The target is KdsC, a bacterial 3-deoxy-D-manno-octulosonate 8-phosphate phosphatase. The site is a largely helical surface where segments near the two ends of its chain meet.

Target sequence: MRYSEDAFLRAQKVKMIILDVDGVLTDGSVCVGAEGELFKTFNVRDGLGITLAQKEGIKTAIITGRESKMLAFRAKELKINAFYQNKKNKIPAYHELQAEFNLKPEEFAYIGDDLFDLAVMNDVGFPATVADATDEAKSVAIFESDFDGGHGAVRQIIEFILKAQGKWQDIVNRYMTIEAESKTNDTVSQ

Starting minibinder, 64 residues: PPWLQAETLQEFARLTQAEVEALEAAVGGPRRVRRMSREDRKEYRHARERVEIAREEFGVDPDQ

Backbone model:
């Protein structure tokens, strides 16, 4: 058994997933040229996972300490519900999310990988991390993905939450039938 | 819902199974699940999946 009973129970309550970016949605690489950031690389399986969570009514948010136009484009493309850049201290943004969406700590998942994530991870009901995260992030997490940041970790964590909530088989069936494809696959981003 | 407040997986499975059975009873039994509203049928499928994962992944018997 790869998951604890506690992770399964806590996943039931998740209504919003907060995502770190560098080292979570990306592999932590910083691609910099003489004029600044050149690009970011994102994983399409993570993108579909995020979109599927949203279709099941789970809100999504990003809190990042960096500013990036590439990230802003990706967040808009994925229809992220709340987007915070330039937040070295992630706590104020997390408190704003609680107030804006009327959510308790137990109703959040937070996916982080490093020291800047620890305070929020320690407060949320479902702290999750990636395979190449720091030891400190792993020690706080209730769920550790088998995949590194930027390589499907976010997708695996979302799949677990959706499975725990009993929603995954309906999603799979939607993609396996011609009739489900005609009306239910409106707009799906990756 | 009562299963959302469960503190153990055994309690969760038992309460979720009770929800499954209540939904079935509301339409006259498990052979009549097609008579559920669209919303109730969706919850029925989700609840059954939650119980099945608890049973298969964690070895929990919802009748215990």
């Amino acid at each position: 058994m790869r998951y604890s009973e506690d992770a399964f129970l806590r996943a039931q309550k998740v209504k919003m997933i907060i995502l770190d970016v560098d080292g979570v949605l990306t592999d932590g690489s910083v691609c910099v040229g003489a004029e600044g950031e050149l690009f970011k690389t994102f994983n399409v399986r993570d993108g579909l996972g995020i979109t599927l969570a949203q279709k099941e009514g789970i809100k999504t948010a990003i809190i990042t300490g960096r500013e990036s136009k590439m990230l802003a484009f990706r967040a808009k493309e994925l229809k992220i519900n709340a987007f915070y850049q330039n937040k070295k201290n992630k706590i104020p943004a997390y408190h704003e999310l609680q107030a804006e969406f009327n959510l308790k700590p137990e109703e959040f998942a937070y996916i982080g990988d490093d020291l800047f994530d620890l305070a929020v991870m320690n407060d949320v009901g479902f702290p999750a991390t990636v395979a190449d995260a720091t030891d400190e992030a792993k020690s706080v997490a209730i769920f550790e993905s088998d995949f590194d940041g930027g390589h499907g970790a976010v997708r695996q964590i979302i799949e677990f939450i959706l499975k725990a909530q009993g929603k995954w088989q309906d999603i799979v069936n939607r993609y396996m039938t011609i009739e489900a494809e005609s009306k239910t696959n409106d707009t799906v981003s990756q | 819902p009562p299963w959302l407040q469960a503190e153990t997986l055994q309690e969760f499975a038992r309460l979720t199974q009770a929800e499954v059975e209540a939904l079935e009873a509301a339409v006259g039994g498990p052979r009549r699940v097609r008579r559920m509203s669209r919303e109730d049928r969706k919850e029925y499928r989700h609840a059954r999946e939650r119980v099945e994962i608890a049973r298969e992944e964690f070895g929990v018997d919802p009748d215990q």

All structures and binding outcomes here come from computation, not measurement. Initially, binder residues L9, F12, I53 and F58 surround the target's F8, while binder R45 and H46 engage the target's D170. Each variant edits the parent sequence, the best binder so far.

What happens with F12Y/E49F? Binder F12 rests against target F8, L9 and Q12, and binder E49 hydrogen-bonds to the backbone of target Q169. The pair is expected to reduce affinity sharply. Y12 adds a hydrogen bond to target Q12, but F49 loses the backbone bond. An aromatic ring may suit that polar patch poorly, though either edit could be responsible.

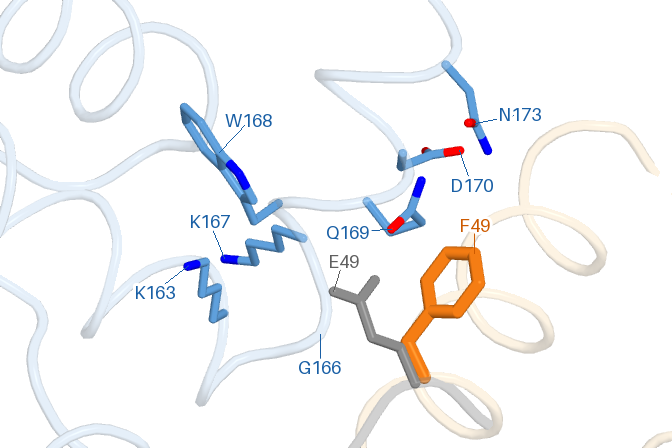
E49F near target G166, Q169 and D170, with the old side chain gray, the new one orange and target residues blue. Each close-up shows one of several predicted models, with close polar atoms joined by dashes; the description keeps to bonds found in a majority of the models.

How does E57L fare, replacing a glutamate that only grazes target M1? It outperforms in silico and becomes the parent sequence. L57 lies against target Y3, and binder A54 now meets target F8. Leucine probably suits these aromatic surroundings better than a charged group does.

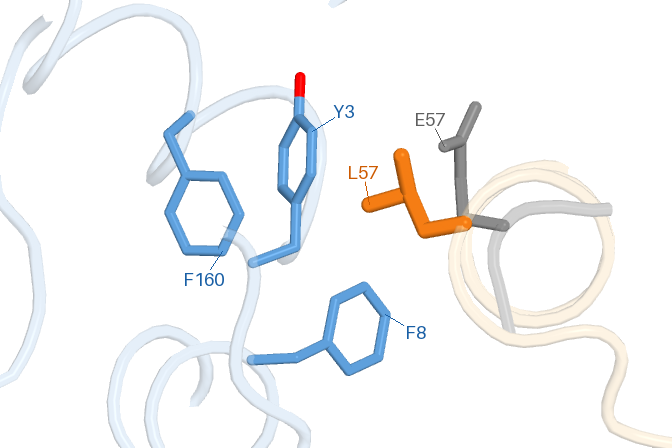
E57L beside target Y3, F8 and F160.

What about L9F, which enlarges a binder leucine touching target E5 and F8? This variant is far less likely to bind, by the model, and cannot be placed reliably on the target. The ring may be too bulky here.

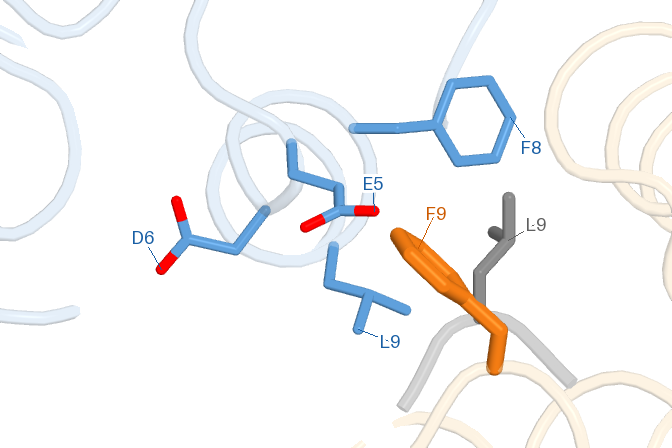
Binder edit L9F beside target E5, D6, F8 and L9.

Does K42R matter, given that the lysine just brushes target D170? Predicted affinity stays about level, and the edit is dropped. R42 forms a salt bridge with target E56, perhaps too exposed to water to add much.

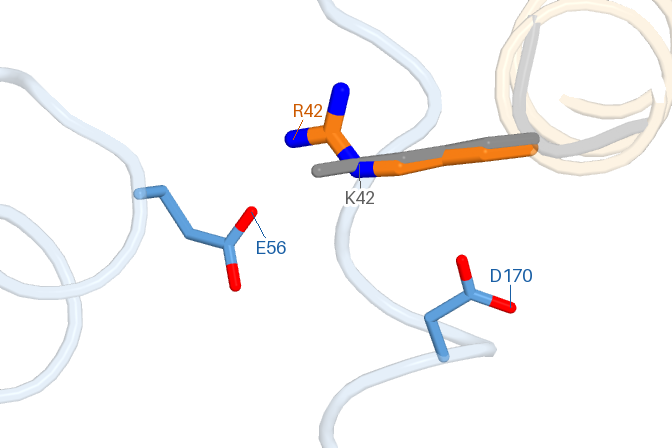
K42R with target E56 and D170.

What follows from R45A, which removes the arginine paired with target D170? It is expected to hurt badly, and no dependable complex emerges. This salt bridge probably anchors the binder's second helix.

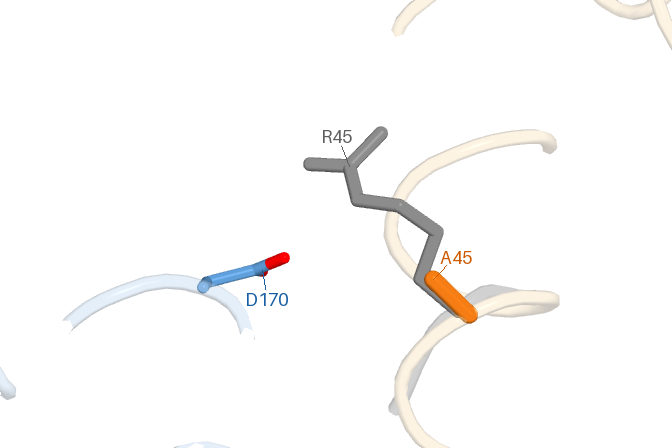
R45A opposite target D170.

And A13V/I53A, where A13 has no stable target contact and I53 touches target F8? Together they are expected to enhance affinity, and both carry forward. A53 contacts target F8 and K163, binder L57 shifts from target Y3 to F8, and binder E49 loses its hydrogen bonds to the target backbone. A smaller residue at 53 may let the helix settle differently, although V13 could contribute.

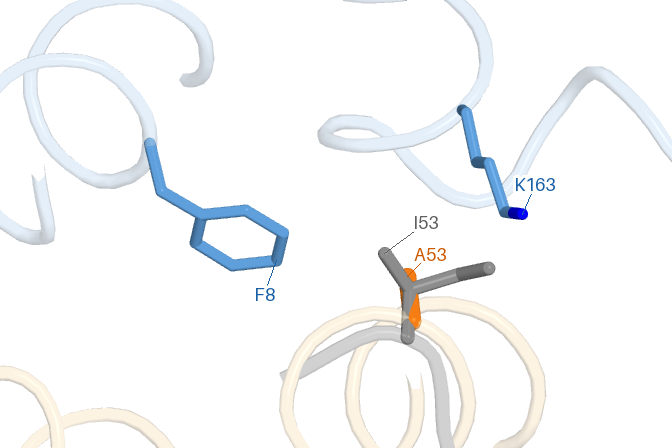
I53A beside target F8 and K163.

What does A6Q/L9Y/F12D/H46N do? Binder A6 skims target L9, binder L9 and F12 flank target F8, and binder H46 hydrogen-bonds to target D170. The variant underperforms severely in silico, with no credible binding geometry. Crowding at 9 or charge beside the target's ring could explain it, but no edit is isolated.

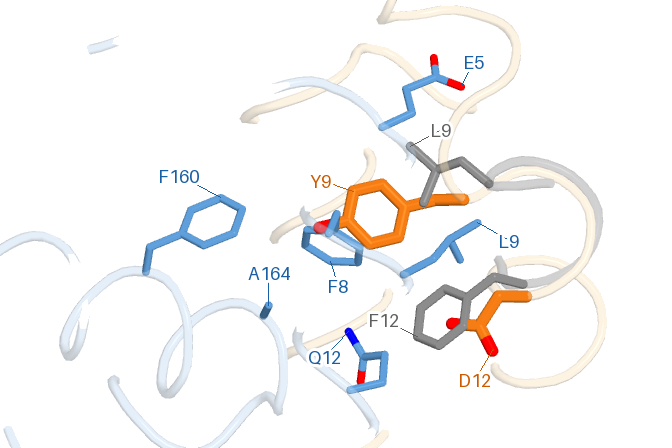
L9Y/F12D laid onto the earlier design's pose, near target E5, F8, L9 and Q12.

Does R41Q change anything, at an arginine with no lasting target contact? The model finds binding about as likely, so the parent sequence stays. Glutamine finds no partner either.

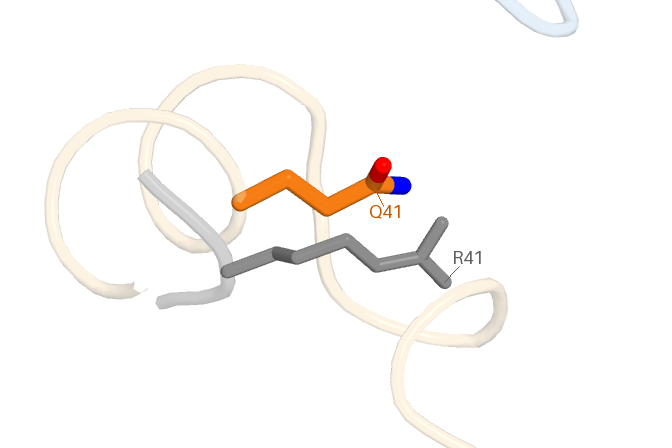
R41Q, with no target residue close enough to draw.

How about F12N/R55E? F12 lies against target F8, L9 and Q12, while R55 has no regular partner on the target. The pair performs comparably in silico and is not kept. N12 leaves target F8 but still touches L9 and hydrogen-bonds to Q12. Binder W3 and R50 also reach target Q12 and A164, respectively, so new contacts may offset the lost ring.

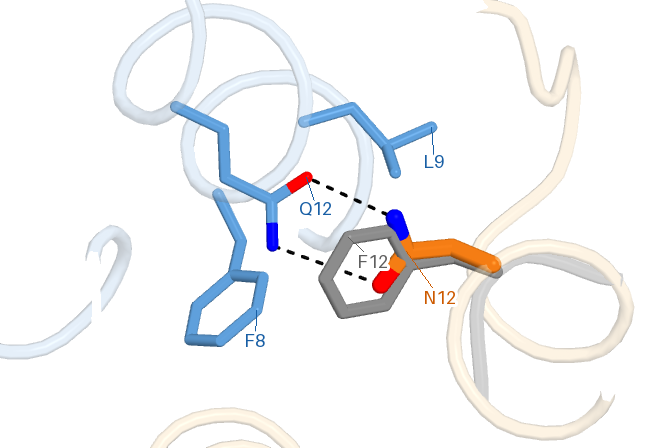
F12N beside target F8, L9 and Q12.

What comes of A6R/E49Q, with A6 grazing target L9 and E49 against target G166 and Q169? A large drop in affinity is expected. R6 makes no stable contact, and Q49 hydrogen-bonds to target D170 as binder H46 stops doing so. Binder L4 also leaves target Q12 and K13, suggesting that a disturbed loop is part of the cost.

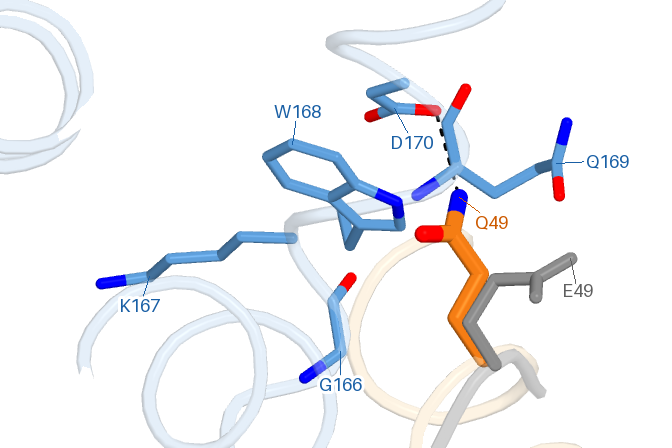
E49Q near target G166, Q169 and D170.

Where does L9Y/A54M lead, when both original residues touch target F8? Binding becomes much less likely, by the model, and no reliable arrangement appears. Both edits add bulk, and the result echoes L9F, consistent with limited room around the target's ring.

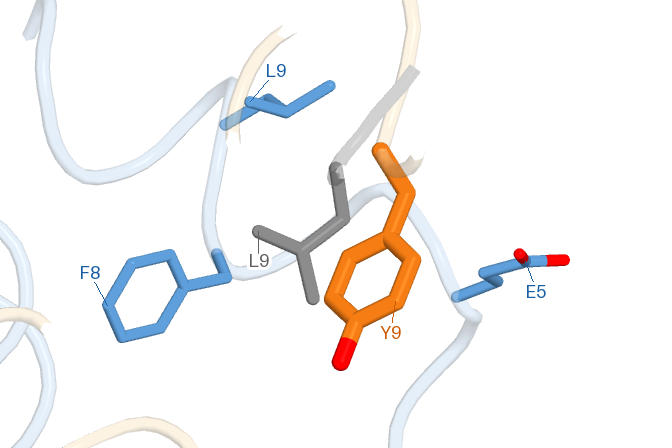
Binder edit L9Y beside target E5, F8 and L9.

What of A54M/E56Q, where A54 touches target F8 and binder E56 forms a salt bridge with target K163? This pair is expected to hurt greatly, and its placement is uncertain. Crowding by methionine, loss of the charge pair, or both may be the cause.

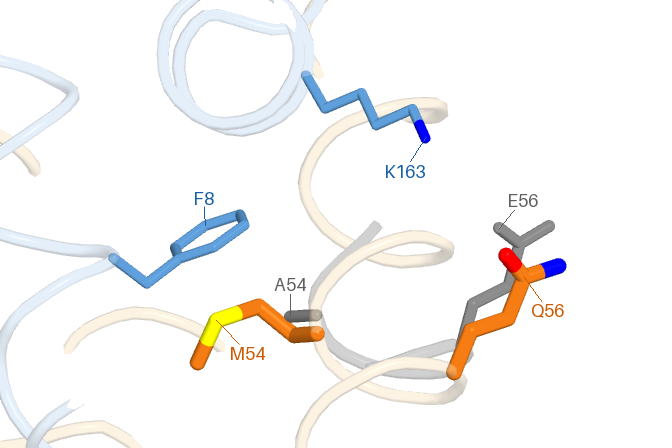
A54M/E56Q with target F8 and K163.

How does R45Y/L57V compare, altering the binder's partners for target D170 and F8? It underperforms by a wide margin in silico. Y45 has no stable contact, V57 only skims target Y3 and F8, and binder F58 loses target S4 and E5. Binder E49 regains its hydrogen bonds to the target backbone, apparently too little compensation. Given R45A, the missing salt bridge is a likely contributor.

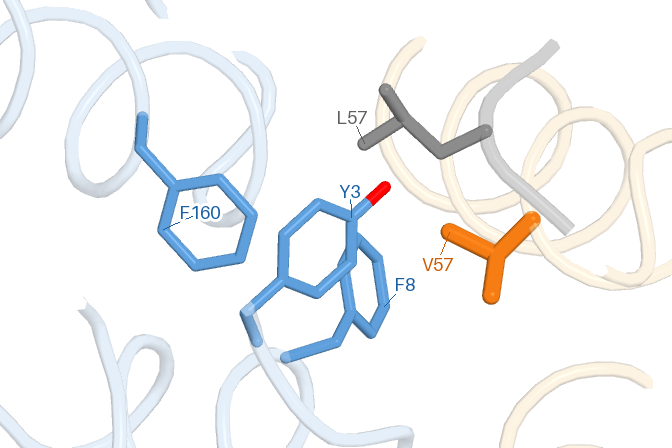
L57V beside target Y3, F8 and F160.

What results from E7K/F12N/E49G/D61T? E7 brushes target L9, F12 touches target F8, L9 and Q12, E49 meets target G166 and Q169, and D61 has no persistent contact. The combination is expected to help and becomes the parent sequence. N12 again hydrogen-bonds to target Q12, which binder W3 also contacts. K7 and G49 touch the target only lightly, and T61 stays unengaged. Binder R50 gains target G166, while binder H46 loses its bond to target D170. Since F12N/R55E was neutral, trimming residue 49 may matter, but no single edit can be credited.

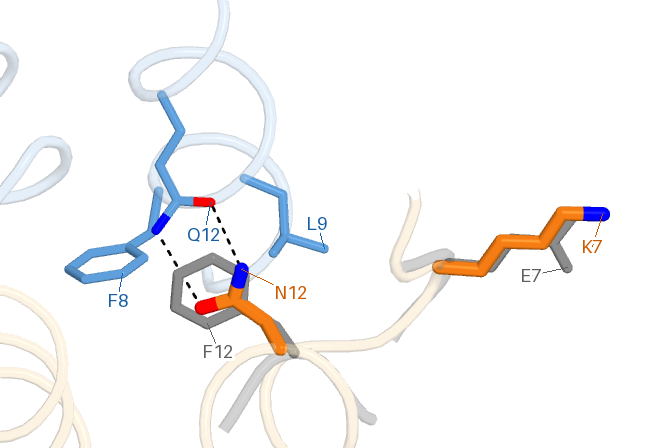
E7K/F12N near target F8, L9 and Q12.

Does V20I/R34D make a difference, with neither original residue consistently touching the target? Expected affinity is essentially unchanged, and the edits are left out. The new residues make no stable target contact either.

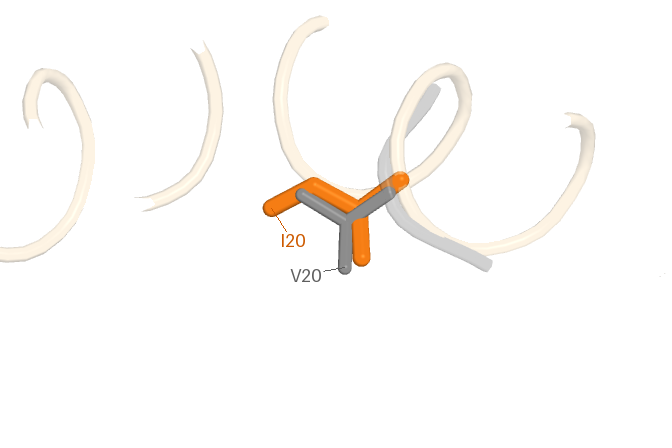
V20I, with no target residue near enough to show.

The best design carries E7K/F12N/A13V/E49G/I53A/E57L/D61T. It far outperforms the start in silico, and its interface is predicted with confidence.

Final sequence: PPWLQAKTLQENVRLTQAEVEALEAAVGGPRRVRRMSREDRKEYRHARGRVEAARELFGVTPDQ

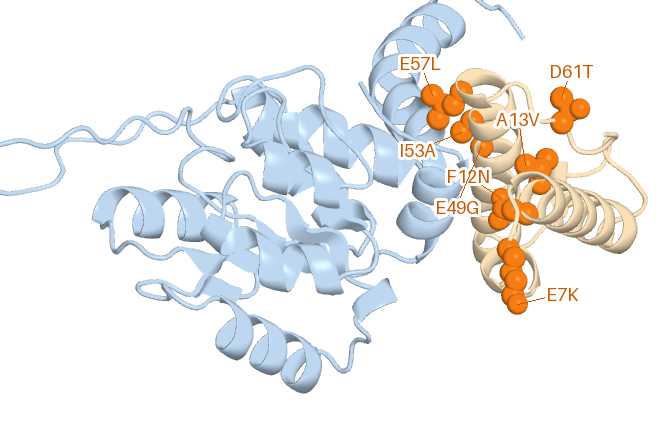
The final complex, with the target pale blue, the binder pale orange and side chains that differ from the start as orange spheres.

The predictions favor a closely fitted nonpolar cluster around target F8: leucine at binder positions 9 and 57, alanine at 53 and 54, and phenylalanine at 58. They also favor binder R45 opposite target D170. Single edits support L9, R45 and L57, while the other choices rest on combined edits or contacts. Near target Q12, binder W3 and L4 supply packing, and position 12 accepts phenylalanine or a hydrogen-bonding asparagine. Near target G166, binder H46 and R50 provide contact, and glycine is accepted at 49.

The predictions argue against aromatic rings at binder position 9 and against replacing R45. Less certainly, they disfavor methionine at 54, phenylalanine or glutamine at 49, and removing binder E56's charge opposite target K163. Variants that only edit residues outside the interface leave predicted binding about the same.